# Point mutations in a minibinder against an HTH cro/C1-type domain-containing protein

The target was an HTH cro/C1-type domain-containing protein from Actinomycetes, possibly a single domain of it.

Target sequence: MEDHKIVQRNLALQREWYGEPLGDRVRRLVVAFNVSQAQLAEVLGISAPMLSQVMSGRRAKIGNPAVLARMIMLERKVLTPDVATGAPEALQRALDEVRDSKPTVSRDSLPVNGADDETALLPYLRRIADRRELFQAADVLGEDFPALADLLRRAGRAR

Starting binder sequence: SMKELFAEMAQQLLAAKNPKLFVLAARIFMPLFTHYSRKAGLSDELDDLLFDNEDAYKLLKEVDPDNVSKEEFKTLKSFQQNVYNFTEEYFN

All structures and binding effects described here were predicted by computation, and none was measured.

## K39M

In the starting design, which served as the first template, K39 in helix 2 only grazed target A120. In the K39M variant, predicted recognition of the target was improved over the template. M39 settled against A120, probably because an uncharged, flexible side chain suited the alanine methyl group better than lysine did. The gain came although binder L42 left target L110, and binder D48 and D52 lost their respective hydrogen bonds to the target G63 backbone and S47. The variant became the template.

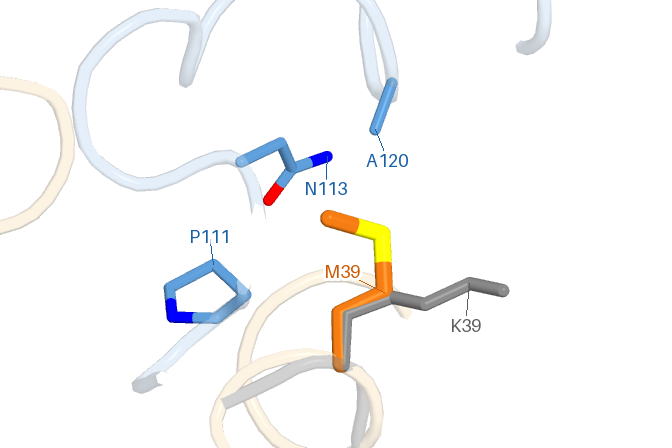
K39M with target P111, N113 and A120, the old binder overlaid on the new pose (old side chain gray, new side chain orange, target residues blue). These views use one predicted model apiece and draw its polar contacts as dashes; a bond that most other predictions lack is treated as absent in the text.

## F51Y

Binder F51, in helix 3, rested against target R59. The modelled interaction between the target and the F51Y variant was essentially unaffected. The binder moved on the target, and Y51 made only a glancing contact with target Q53, suggesting that the added hydroxyl found no useful partner. The template was retained.

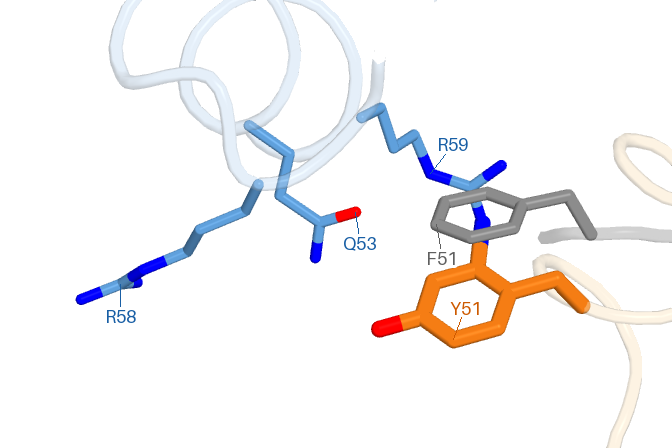
F51Y with target Q53, R58 and R59.

## L49F

The L49F mutation enlarged a helix 3 residue that had no consistent contact with the target. Predicted affinity improved greatly. F49 made no consistent contact either, but binder H35 gained a hydrogen bond to the target A120 backbone, binder Y36 came against A120, and binder D48 recovered its hydrogen bond to the target G63 backbone. The ring may have acted indirectly, adjusting how helices 2 and 3 were presented. L49F joined K39M in the template.

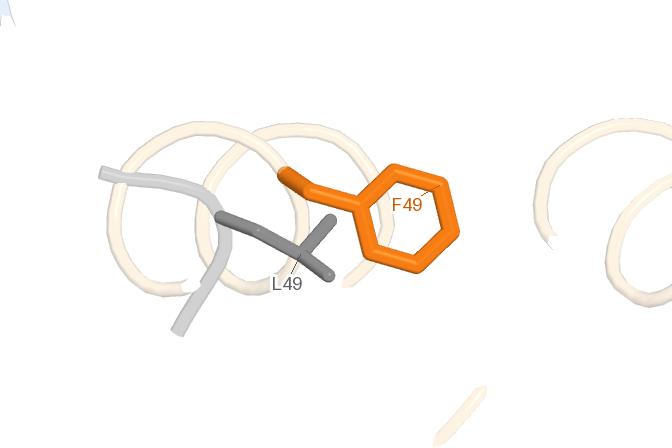
L49F, with no target residue near enough to be drawn.

## M2Q

Binder M2, in helix 1, lay against target D116, D117 and L121. In the M2Q variant, computed recognition of the target was poorer than in the template. Q2 kept only the contact with D117. A polar amide was probably a poor substitute for the methionine thioether beside the hydrophobic L121. The mutation was discarded.

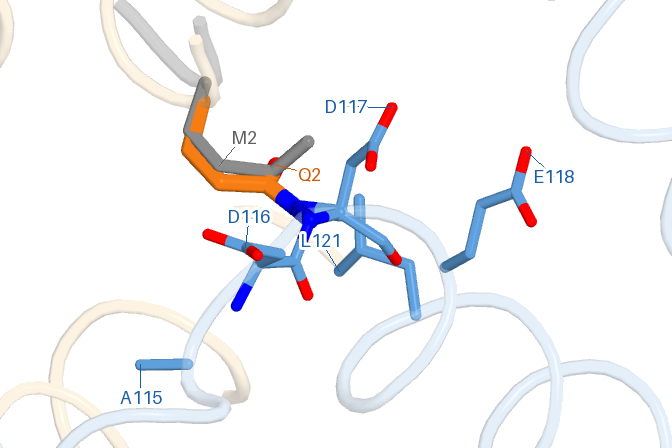
M2Q with target A115, D116, D117, E118 and L121.

## M9L

Binder M9, in helix 1, contacted target A147 and L148. The predicted interaction between the target and the M9L variant suffered. L9 kept both partners, and new contacts formed from binder M2 and L5 to target E118 and from binder Y90 to target R107. However, binder H35 and Y36 both lost their interactions with target A120. The shorter, branched leucine may have seated helix 1 differently at the expense of helix 2. M9 was retained.

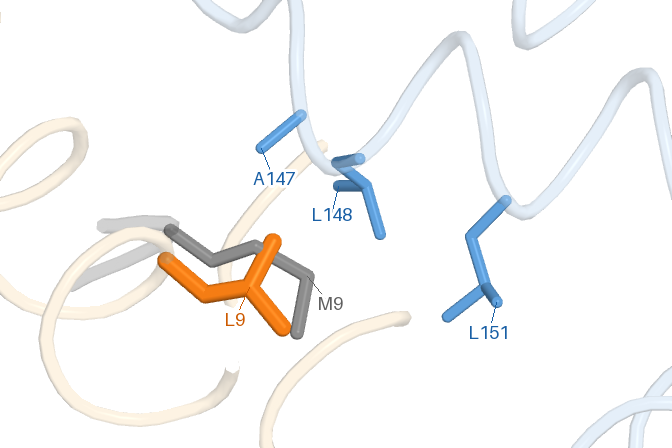
M9L with target A147, L148 and L151.

## P31K

The P31K mutation replaced a helix 2 proline that sat against target Y124. Predicted affinity improved. K31 preserved that contact, and the neighboring binder L32 additionally reached target L121. Proline lacks the backbone amide hydrogen used in helical hydrogen bonding, so its removal may have regularized helix 2, while the lysine methylenes could still lie against the tyrosine. P31K was carried forward with K39M and L49F.

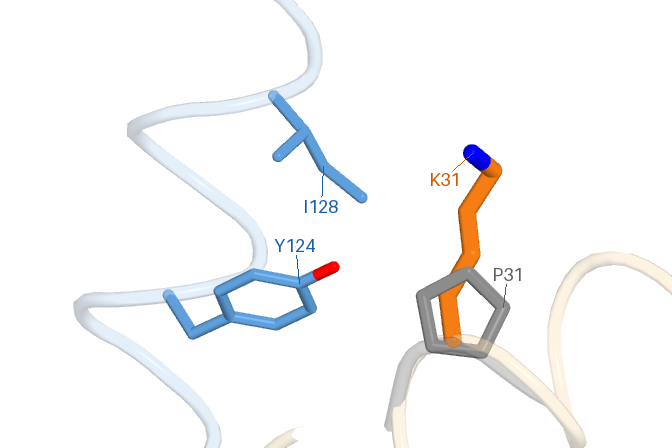
P31K with target Y124 and I128.

## H35L

Binder H35, one turn further along helix 2, also touched target Y124. In the H35L variant, modelled recognition of the target was poorer than in the template. L35 still reached Y124, but the binder was repositioned. Its M2 left target D116, and its D44 and D48 lost their respective salt bridges to target K61 and R59. The flat, polar imidazole may have fitted beside the tyrosine in a way that leucine could not. The mutation was not kept.

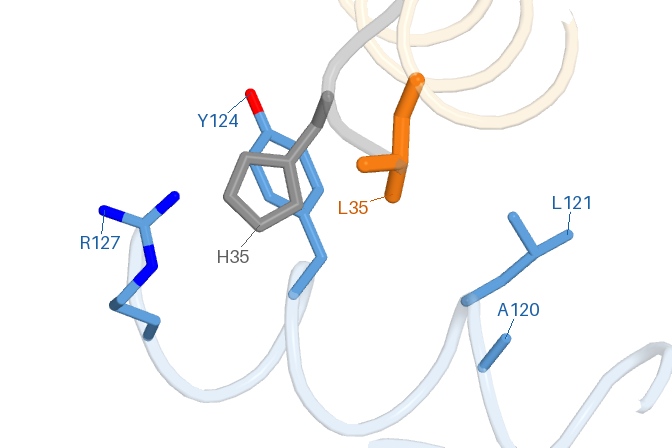
H35L with target A120, L121, Y124 and R127.

## F51T

In the current template, binder F51 lay against target M50 and Q53. The computed interaction between the target and the F51T variant was largely unaffected. The small, polar T51 had no persistent target contact, and the binder moved, losing the salt bridges to target K61 and R59 and the hydrogen bond to the target G63 backbone. Neither the ring nor these polar contacts of helix 3 therefore appeared essential. The template was unchanged.

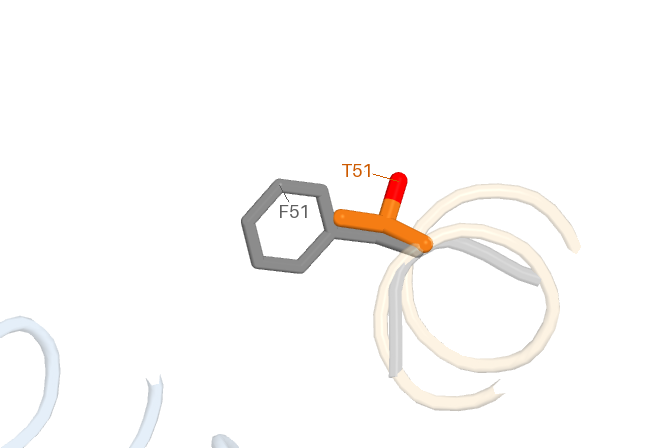
F51T, with the old binder overlaid on the new pose and no target residue within drawing range.

## F51L

The F51L mutation put an aliphatic side chain in place of the same ring that touched target M50 and Q53. Predicted affinity was roughly maintained. L51 only brushed Q53, and in the altered pose binder D48 and D52 lost their hydrogen bonds to target G63 and S47. Since tyrosine, threonine and leucine were all tolerated, position 51 probably contributed little net binding energy in the model. F51 stayed in the template.

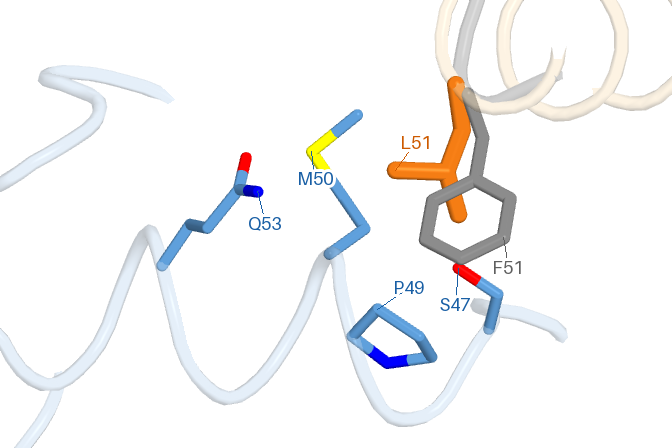
F51L with target S47, P49, M50 and Q53, the old binder overlaid on the new pose.

## E8K

Binder E8, in helix 1, leaned on target A147. In the E8K variant, predicted recognition of the target was about equal to that of the template. K8 made the same contact, which presumably depended on the methylene groups common to both side chains and not on their charge. The mutation was not adopted.

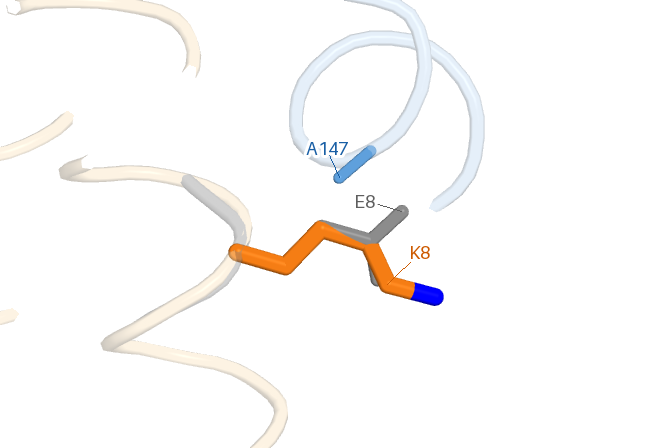
E8K with target A147, the old binder overlaid on the new pose.

## S1Y

Binder S1, at the N terminus, had no lasting contact with the target. The modelled interaction between the target and the S1Y variant suffered severely. Y1 found no lasting contact either, while the binder was displaced and lost its salt bridges to target K61 and R59 and its hydrogen bond to the target G63 backbone. The same losses had been tolerated in F51T, so the contacts did not explain the large decline. S1 was retained.

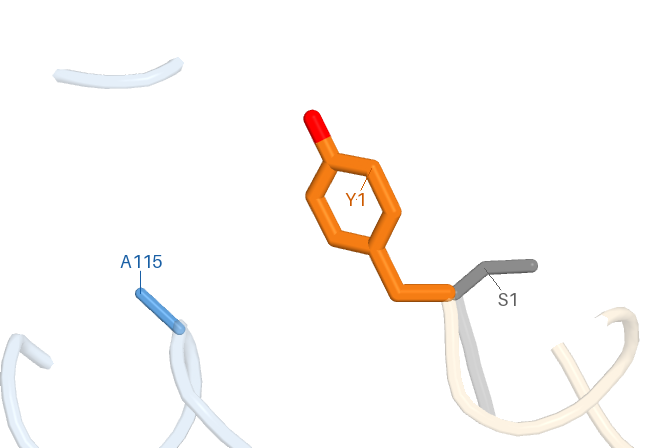
S1Y with target A115, the old binder overlaid on the new pose.

## F91L

The F91L mutation altered a residue in the binder's C-terminal loop that did not steadily engage the target. Computed affinity was approximately maintained. L91 was similarly uninvolved, as might be expected for an exchange of hydrophobic residues outside the contact surface. The template was left as it was.

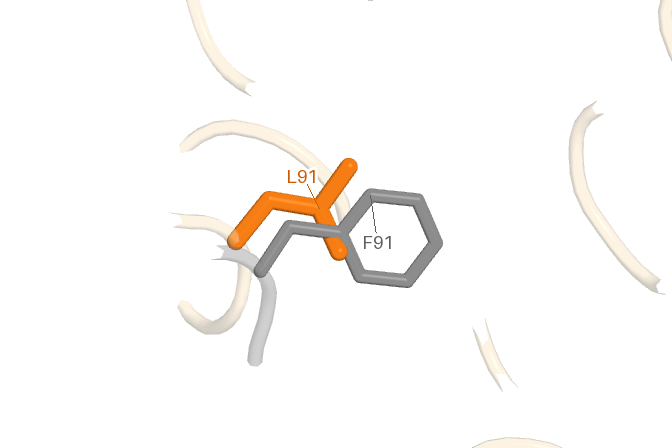
F91L, with no target residue near enough to be drawn.

## E89Q

Binder E89, in helix 4, formed a salt bridge with target R70. In the E89Q variant, predicted recognition of the target was comparable to that of the template. The neutral Q89 gave up the bridge and made only marginal contact with target N64. The ion pair may have been worth little, as is common when water competes for both charges. The mutation was not carried forward.

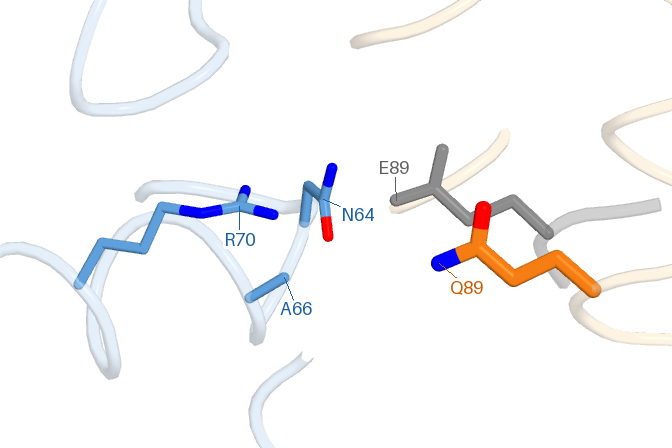
E89Q with target N64, A66 and R70.

## A25F

Binder A25, in helix 2, nestled against target L141 and F145. The predicted interaction between the target and the A25F variant suffered greatly. The binder could no longer be placed reliably on the target, so no contacts could be assigned to F25. A phenyl ring probably could not fit where the alanine methyl group had met this hydrophobic surface. The mutation was rejected.

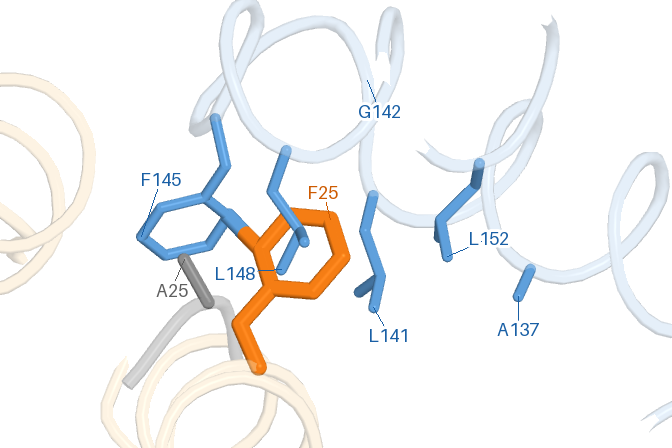
A25F with target A137, L141, G142, F145, L148 and L152.

## D52L

The D52L mutation replaced a helix 3 aspartate that touched target S47 and formed a hydrogen bond with it. Modelled affinity remained about the same. L52 had no stable partner, and as the binder moved, its D48 lost the hydrogen bond to target G63 and its F51 left target M50. This again suggested that individual contacts of helix 3 were dispensable. The template kept D52.

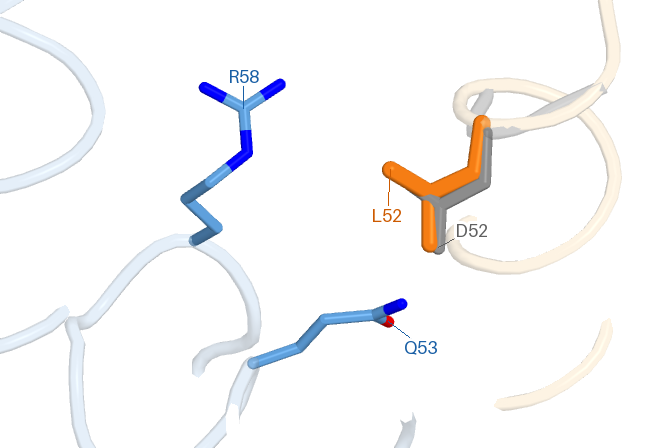
D52L with target Q53 and R58, the old binder overlaid on the new pose.

## N92S

The binder's C-terminal N92 made only faint contact with target R107 and L110. In the N92S variant, computed recognition of the target was on a par with the template. The shorter serine held no regular contact, and there had probably been little to lose at this chain end. The mutation was not adopted.

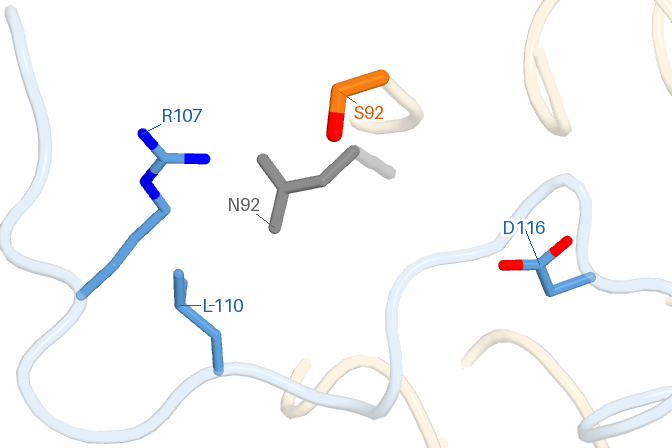
N92S with target R107, L110 and D116.

## Y90F

Binder Y90, in helix 4, formed a hydrogen bond with target N64. The predicted interaction between the target and the Y90F variant was essentially unaffected. Lacking the hydroxyl, F90 rested against N64 instead, and binder D44 gained a packing contact with target K61. The hydrogen bond was perhaps weak, or its loss was offset by this packing. Y90 was retained.

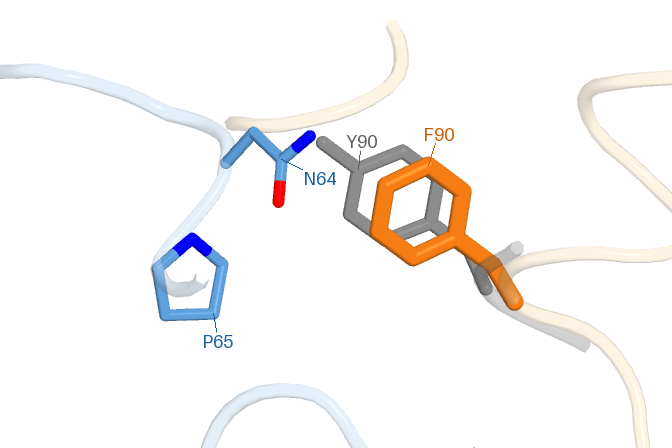
Y90F with target N64 and P65.

## A25V

The A25V mutation added two methyl groups to the helix 2 alanine that faced target L141 and F145. Predicted affinity worsened sharply. As with phenylalanine, no reliable binding pose emerged. The two results suggested that the site had no room for even modest extra bulk, although neither supplied contacts to confirm this. The mutation was discarded.

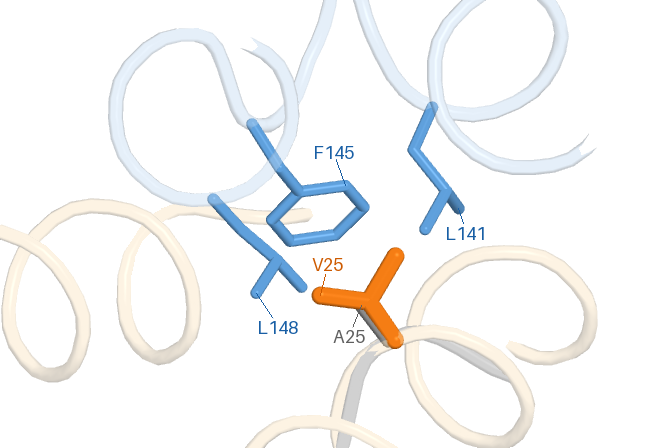
A25V with target L141, F145 and L148, the variant overlaid on the earlier design's pose.

## K39M, L49F and P31K combined

The best design overall carried K39M, L49F and P31K. It was predicted to bind far better than the starting design, and its interface was modelled with confidence.

Final binder sequence: SMKELFAEMAQQLLAAKNPKLFVLAARIFMKLFTHYSRMAGLSDELDDFLFDNEDAYKLLKEVDPDNVSKEEFKTLKSFQQNVYNFTEEYFN

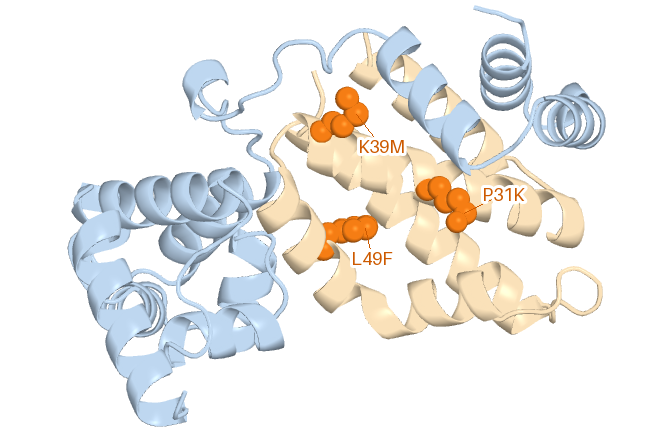
The whole final complex, with the target pale blue, the binder pale orange and the side chains that differ from the start as orange spheres.

The predictions favored a binder whose helices 1 and 2 fitted closely against the target's largely hydrophobic helical surface. Binder M2, F6, K31, L32, H35 and M39 covered the patch formed by target A120, L121, Y124 and L125. Binder M9, Q12, L13, A16, A25 and I28 covered target L141, F145 to L148, and L152, with Q12 hydrogen-bonded to the A147 backbone. Among those mutated, the preferred side chains were flexible, nonpolar methionine at 2, 9 and 39, small alanine at 25, lysine over proline at 31 and histidine over leucine at 35. Phenylalanine was strongly favored at 49 despite making no consistent target contact.

The predictions were largely indifferent to the substitutions tried at binder positions 8, 51, 52 and 89 to 92, even when a salt bridge or hydrogen bond was lost. They argued against glutamine at 2 and leucine at 9 or 35, and most strongly against tyrosine at 1 and added bulk at 25.